Mutating a minibinder against a response regulator receiver protein

The target, a response regulator receiver protein from Pleurocapsales: MMTKSSQSVRLLIVEDYPDNRELLMIMLQAIGYQPDWVSNGQEAIALLEEQQYDVILMDCQMPEMDGYEATRVIRQREKSQRHTIIIGLTAHVMKGDRQKCLDAGMDDYLSKPIDLDKLIKILDNWLQTLAE

The starting binder, 88 residues long: SPLKKATPEQKAFMDEVFEKMAEVLRALKASYYSDKVSLEDVEKLLEDTLAFIDEHEEYALGYEAFVGEFYELAGNAFTAIELIRLKQ

This is the structural model for those sequences.
């Protein structure tokens, strides 16, 4: 069901490195999204207590609280009330990277550097599920 | 910090890579948000930066993680450029 196009998608970027964050913003804006951003996992957790998002792009490697730990905290707080779509951004595609994302509770992942076709496809796929 | 133990030449290389990549990112923002820089000029700056890194890769010995961060940024910058072109 493709009804989400009548409403703005709420997309959150969690990325601590300003240069990567600006590039992600440009990528997503170029294909029609208006994402919000935060600089770390703790800010993401705090923001989710005040606002709801359709999709989070979560950098896996961050200082202090990495994206895997941030995801675990989000899932613990959501319990059975909500399931925010969380897509991990990871430095490589080595064996076990997928399982590491799934074990933390992420729904999917993209390897860095981000591929154009994969970015479009993964967002299309998961946003389709938001139409219920 | 590994950079504190770098030779003067390695430190100069790293500083130049930082400066070149910052210039690429400023140019990309100027291109996208204000249309003041052509996307072709941004792509050339990016290609020149990668050529500079390749040409001086011997200075990256022992500092591959730091240089790897810039290859990652460059890859993301190319994808951003392609996405902007696709939507024009």
């Amino acid at each position: 069901m493709m009804t989400k196009s009548s409403q703005s998608v709420r997309l959150l970027i969690v990325e601590d490195y300003p240069d990567n964050r600006e590039l992600l913003m440009i990528m997503l804006q170029a294909i029609g999204y208006q994402p919000d951003w935060v600089s770390n996992g703790q800010e993401a957790i705090a923001l989710l207590e005040e606002q709801q998002y359709d999709v989070i792009l979560m950098d896996c490697q961050m200082p202090e609280m990495d994206g895997y730990e941030a995801t675990r905290v989000i899932r613990q707080r959501e319990k059975s009330q909500r399931h925010t779509i969380i897509i991990g951004l990871t430095a490589h595609v080595m064996k076990g990277d997928r399982q590491k994302c799934l074990d933390a509770g992420m729904d999917d992942y993209l390897s860095k550097p981000i591929d154009l076709d994969k970015l479009i496809k993964i967002l299309d796929n998961w946003l389709q599920t938001l139409a219920e | 910090s590994p950079l504190k133990k770098a030779t003067p030449e390695q430190k100069a290389f790293m500083d130049e890579v930082f400066e070149k990549m910052a210039e690429v990112l400023r140019a990309l923002k100027a291109s996208y948000y204000s249309d003041k820089v052509s996307l072709e000029d941004v792509e050339k700056l990016l290609e020149d930066t990668l050529a500079f890194i390749d040409e001086h890769e011997e200075y990256a010995l022992g500092y591959e993680a730091f240089v790897g961060e810039f290859y990652e940024l460059a890859g993301n910058a190319f994808t951003a450029i392609e996405l902007i072109r696709l939507k024009q």

The site is a hydrophobic patch formed by the target's helical residues Leu23, Ile26, Met27, Ala30, Ile31, Leu116 and Ile120. Around it lie Asp19, Asn20, Glu22, Gln29 and Asp117, with loops supplying Tyr17, Lys112, Pro113 and Ile114. The binder meets this surface with helices 1 and 3. All structures and binding changes described here are computed, not measured. Each mutant is made from the running best, initially the starting binder, and compared with it.

The Glu72Tyr mutant shows a large loss in predicted binding. The binder's Glu72, on helix 3, forms a salt bridge with target Lys112. Tyrosine removes the charge and adds a bulky ring, but the mutant cannot be placed reliably on the target, so the cause is uncertain. The mutation is dropped.

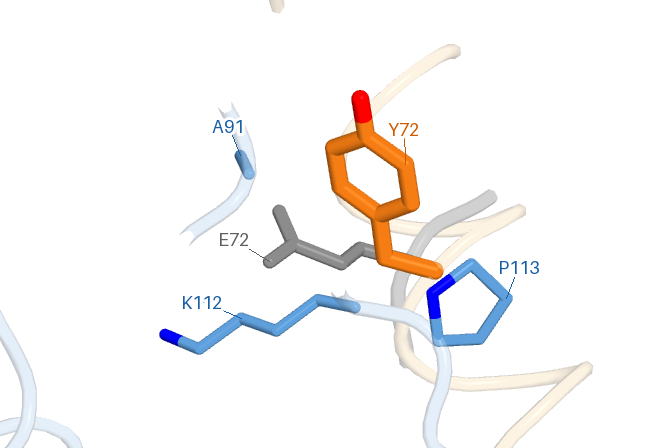
Glu72Tyr beside target Ala91, Lys112 and Pro113, with the old side chain gray, the new one orange and target residues blue. Dashes in these pictures mark polar contacts in a single prediction; some don't hold up in repeat predictions, and the text doesn't count them.

For Glu72Lys, Asn76Gln and Leu83Ile together, the prediction is severely impaired binding. In the running best, Asn76 hydrogen bonds to target Asn20 and the backbone of Ile114, while Leu83 rests among target Met27, Ile31, Leu116 and Ile120. The mutant has no dependable bound structure. Lysine might repel target Lys112, or the longer glutamine might misplace its amide, but the effects cannot be separated. None is kept.

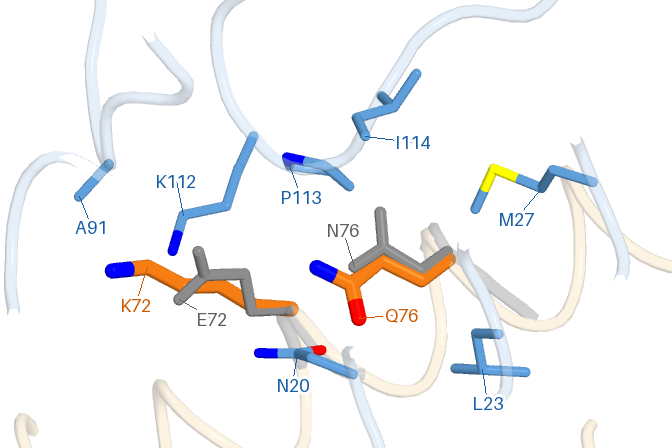
Asn76Gln and Glu72Lys laid onto the earlier design's pose, near target Asn20, Lys112 and Ile114.

Glu72Val moves predicted affinity up. Valine gives up the salt bridge but still lies against target Lys112 and now meets Pro113; elsewhere, binder Lys87 gains contact with target Ala30. A compact nonpolar side chain appears to suit this loop better than the charge does. This mutant becomes the running best.

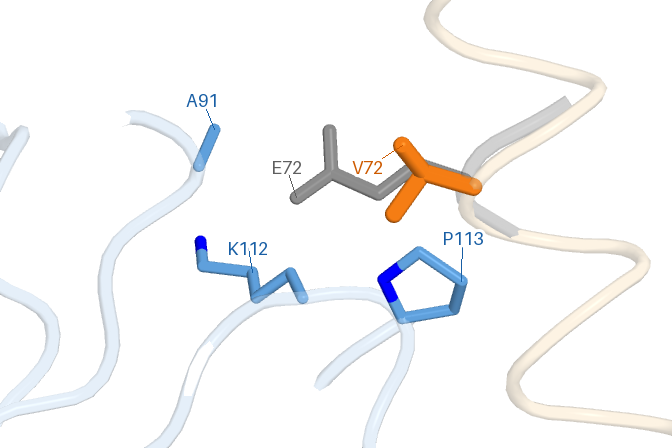
Glu72Val with target Ala91, Lys112 and Pro113.

The combined effect of Glu82Ile, Leu86Gln and Lys87Ala on modelled binding is a large reduction. Beforehand, binder Glu82 grazes target Leu116, binder Leu86 leans on the same residue, and binder Lys87 contacts target Ala30 and Ile31. Polar glutamine may be a poor partner for Leu116, but no reliable complex emerges and no single mutation can be blamed. The running best stands.

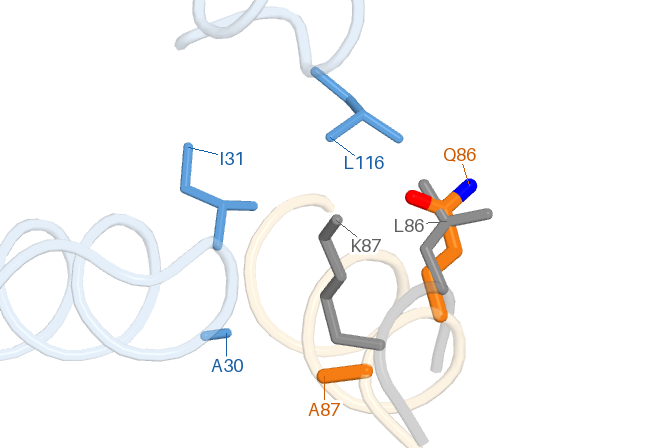
Lys87Ala and Leu86Gln with target Ala30, Ile31 and Leu116.

Leu86Met leaves the binder's predicted affinity about where it was. Methionine preserves the contact with target Leu116 and extends to Ile120. The extra reach brings no clear benefit here, so leucine stays.

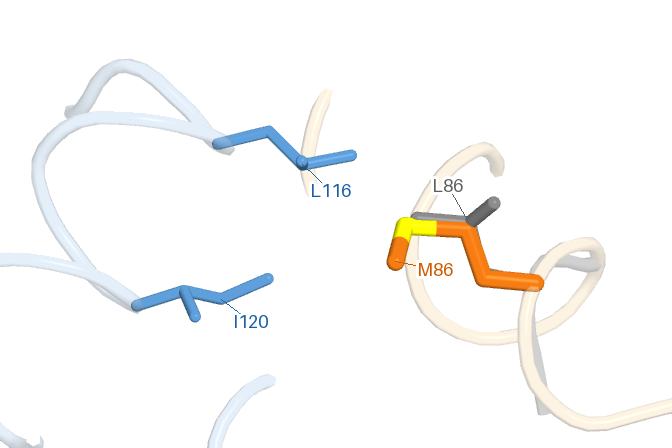
Leu86Met with target Leu116 and Ile120.

When Tyr32Phe is examined, the result is a predicted gain over the running best. The binder's Tyr32, on helix 1, covers target Ile26, Gln29 and Ala30 and hydrogen bonds to the backbone of the last two. Phenylalanine keeps the packing without those bonds. A hydroxyl must shed water to enter an interface, and its bonds here may not repay that cost. Phe32 is carried forward with Val72.

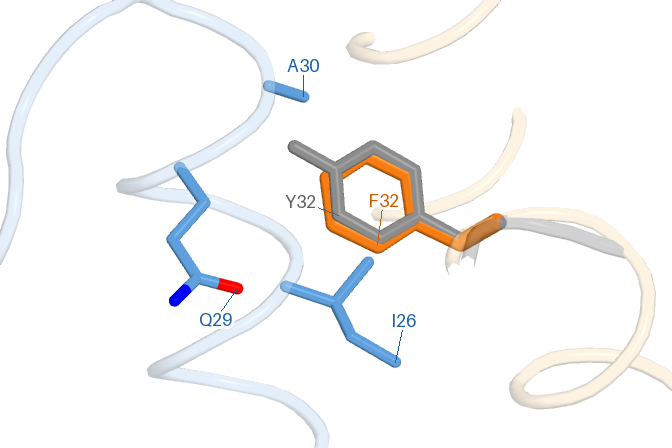
Tyr32Phe with target Ile26, Gln29 and Ala30.

The model reports impaired binding for Ala77Phe. Both side chains touch target Leu23, but with the ring present, binder Asn76 loses its hydrogen bond to target Asn20, although binder Leu25 gains contact with target Glu22. The added bulk probably shifts helix 3 against the target. Alanine is retained.

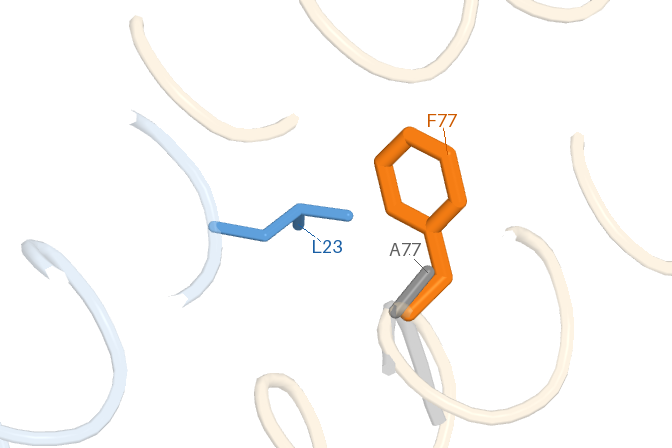
Ala77Phe with target Leu23.

With Gln10Asp, Val72Glu and Glu82Tyr, computed affinity goes sharply down. In the running best, Gln10 has no persistent target contact, Val72 meets target Lys112 and Pro113, and Glu82 only brushes target Leu116. Undoing the earlier gain at position 72 may contribute. Yet the starting binder docks with glutamate there and this mutant does not dock convincingly, so the reversion is unlikely to be the whole explanation. All three are discarded.

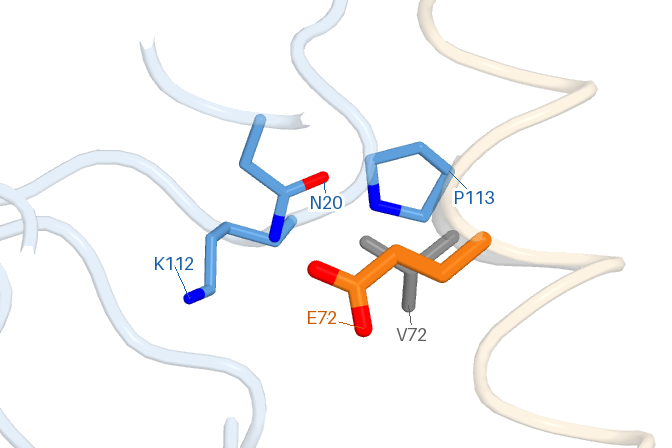
Val72Glu with target Asn20, Lys112 and Pro113.

The effect of Ile84Val, judged against the running best, is a reduction in predicted binding. The binder's isoleucine sits against target Ile26, whereas valine, one carbon smaller, only skims Ile26 and Ala30. That carbon seems necessary to close the gap, and Ile84 stays.

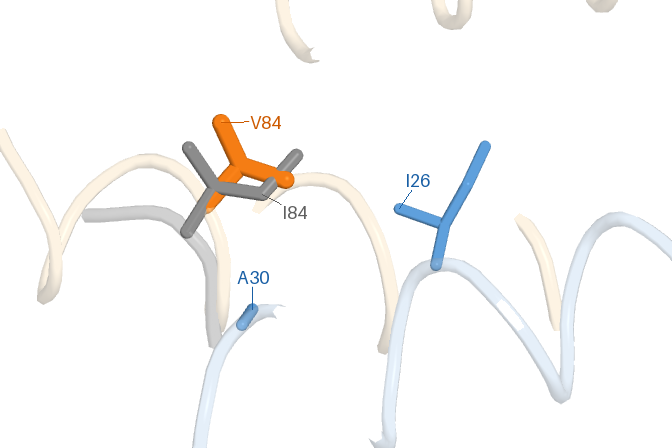
Ile84Val with target Ile26 and Ala30.

Leu61Glu makes the binder neither clearly stronger nor clearly weaker in the model. Position 61 lies in a binder loop, and neither residue makes lasting contact with the target, which probably explains why so different a side chain matters so little. The mutation is not adopted.

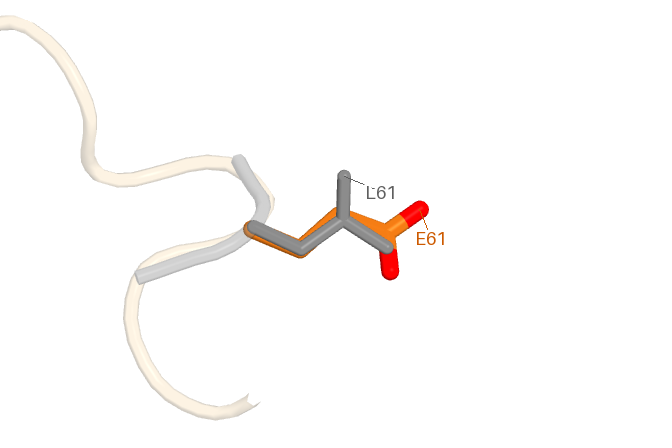
Leu61Glu, with no target residue close enough to be drawn.

For Glu69Phe, the computed result is a loss of binding relative to the running best. Glutamate at this helix 3 position has no steady partner on the target, while phenylalanine reaches target Tyr17. The contacts do not explain the loss, a reminder that an added aromatic contact need not help. Glu69 remains.

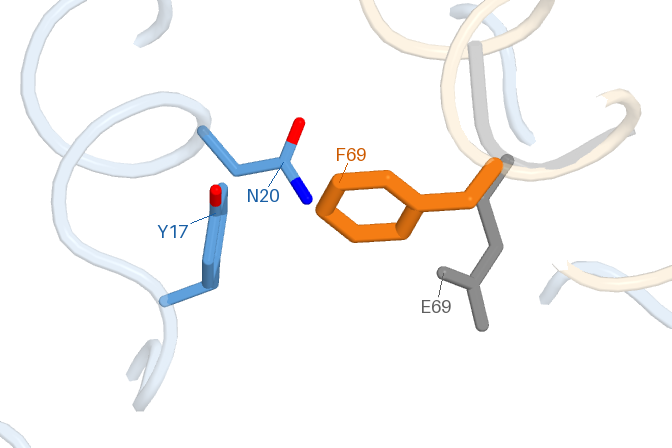
Glu69Phe with target Tyr17 and Asn20.

The prediction for Ala77Met is impaired binding. Methionine, like alanine, contacts target Leu23, but target Asn20 loses both its contact with binder Leu73 and its hydrogen bond with binder Asn76. A flexible chain thus disrupts the same bond as the rigid ring did, suggesting that position 77 has little room to spare. Alanine again stays.

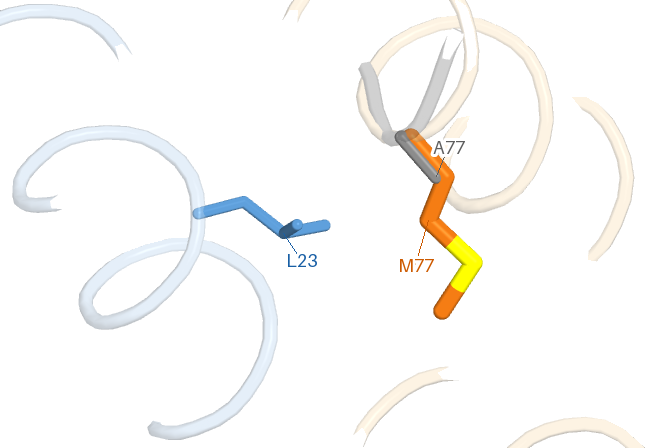
Ala77Met with target Leu23.

Predicted affinity is essentially flat for Val72Ile. Both branched side chains lie against target Lys112 and Pro113, and the extra carbon finds no new partner. Valine is kept.

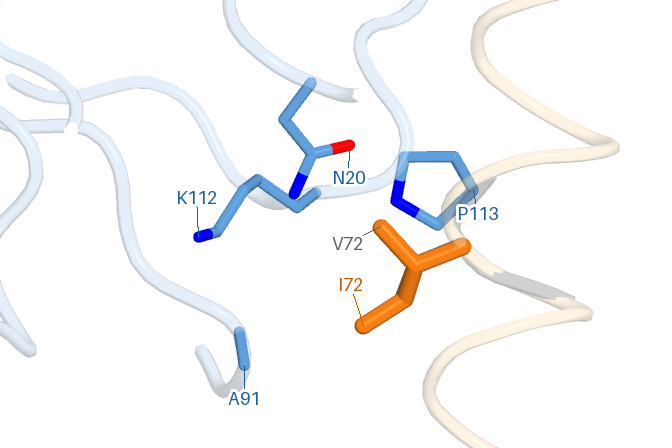
Val72Ile with target Asn20, Ala91, Lys112 and Pro113.

Together, Val72Tyr, Thr79Tyr and Leu86Ile bring a large reduction in expected binding. The binder's Thr79 nestles against target Met27 and Leu116 and hydrogen bonds to the backbone of Ile114, an arrangement tyrosine is unlikely to reproduce. Binder Leu86 touches the target only lightly at this stage, while tyrosine at 72 has already fared badly alone. With no trustworthy structure for the complex, the loss cannot be apportioned, and the running best is unchanged.

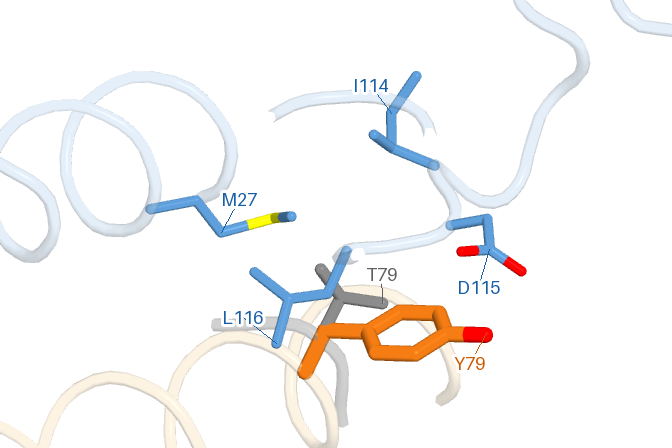
Thr79Tyr with target Met27, Ile114, Asp115 and Leu116.

Leu83Trp renders the binder far weaker in predicted binding. Leucine occupies the space bounded by target Met27, Ile31, Leu116 and Ile120, and with tryptophan the model finds no convincing placement. The indole ring is probably too large, however hydrophobic its surroundings. It is rejected.

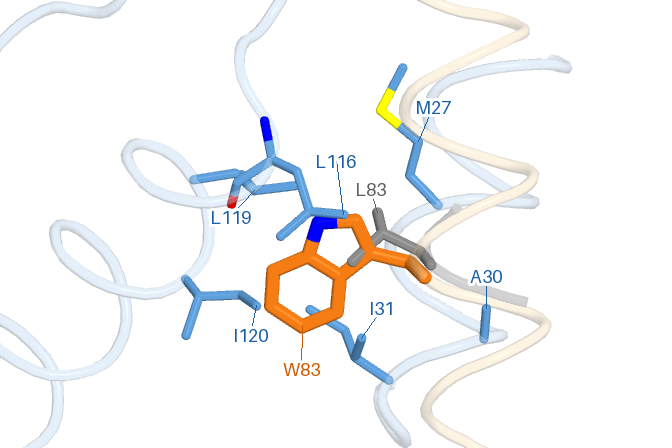
Leu83Trp laid onto the earlier design's pose, among target Met27, Ile31, Leu116 and Ile120.

The mutant combining Leu83Ala, Leu86Met and Lys87Ala shows a gain in predicted binding over the running best. Ala83 keeps contact with target Met27 and Leu116 but gives up Ile31 and Ile120. Met86 settles against target Leu116 and Ile120, which leucine only grazed, and Ala87 retains just a trace of lysine's contact with target Ala30. Leu86Met alone was neutral in an earlier background, so the smaller residue at 83 may make room for it, though no mutant isolates the cause. All three are carried forward.

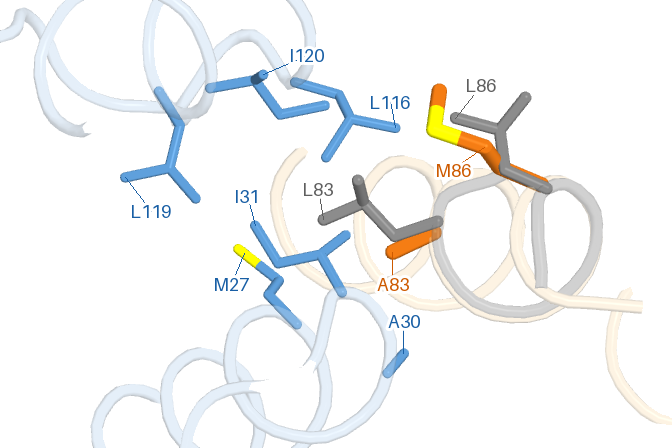
Leu83Ala and Leu86Met with target Met27, Ile31, Leu116 and Ile120.

For the reversion Phe32Tyr, the model gives essentially unaltered binding. The ring still covers target Ile26, Gln29 and Ala30, and the hydrogen bond to the Ala30 backbone returns, while binder Leu28 loses contact with target Ile26. These changes may offset each other, and phenylalanine's earlier advantage appears to depend on the surrounding sequence. Phe32 stays.

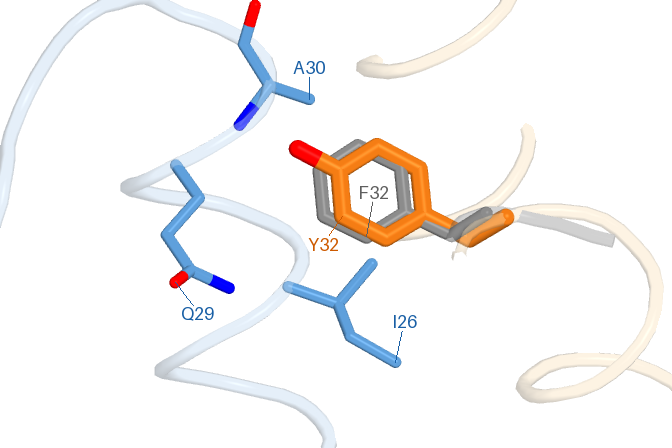
Phe32Tyr with target Ile26, Gln29 and Ala30.

The best design overall carries Tyr32Phe, Glu72Val, Leu83Ala, Leu86Met and Lys87Ala. Its interface is modelled with confidence, and its predicted binding is far better than that of the starting binder.

Its sequence: SPLKKATPEQKAFMDEVFEKMAEVLRALKASFYSDKVSLEDVEKLLEDTLAFIDEHEEYALGYEAFVGEFYVLAGNAFTAIEAIRMAQ

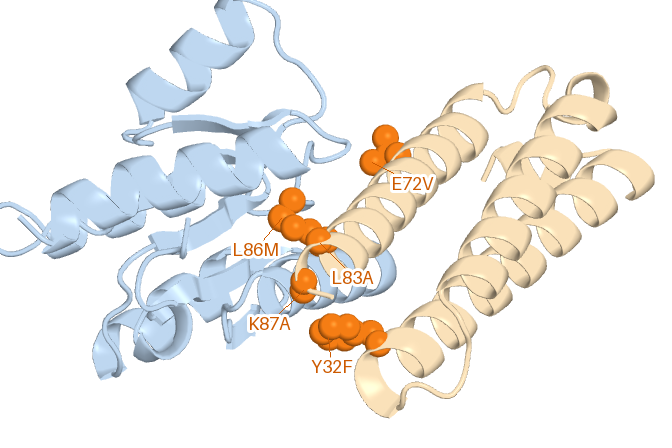
The final complex, with the target pale blue, the binder pale orange and side chains that differ from the start as orange spheres.

Against this target, the predictions favor closely fitted nonpolar side chains around a few polar anchors. On binder helix 1, Leu25 covers target Leu23, while Leu28 and the aromatic rings at 32 and 33 cover target Ile26. Position 32 does at least as well with phenylalanine as with tyrosine. Binder Lys29 pairs with target Glu22 and binder Tyr33 hydrogen bonds to target Gln29, although no mutant tests either interaction.

On binder helix 3, the favored design keeps Leu73 against target Tyr17, Asp19 and Asn20, Asn76 bonded to target Asn20, and both Asn76 and Thr79 bonded to the backbone of target Ile114. The predictions prefer valine or isoleucine at 72, alanine at 77 and the full length of isoleucine at 84, with Ala83, Met86 and Ala87 taken as a set. They argue against tyrosine at 72, phenylalanine at 69, tryptophan at 83, and bulky side chains at 77, which cost the neighboring hydrogen bond to target Asn20.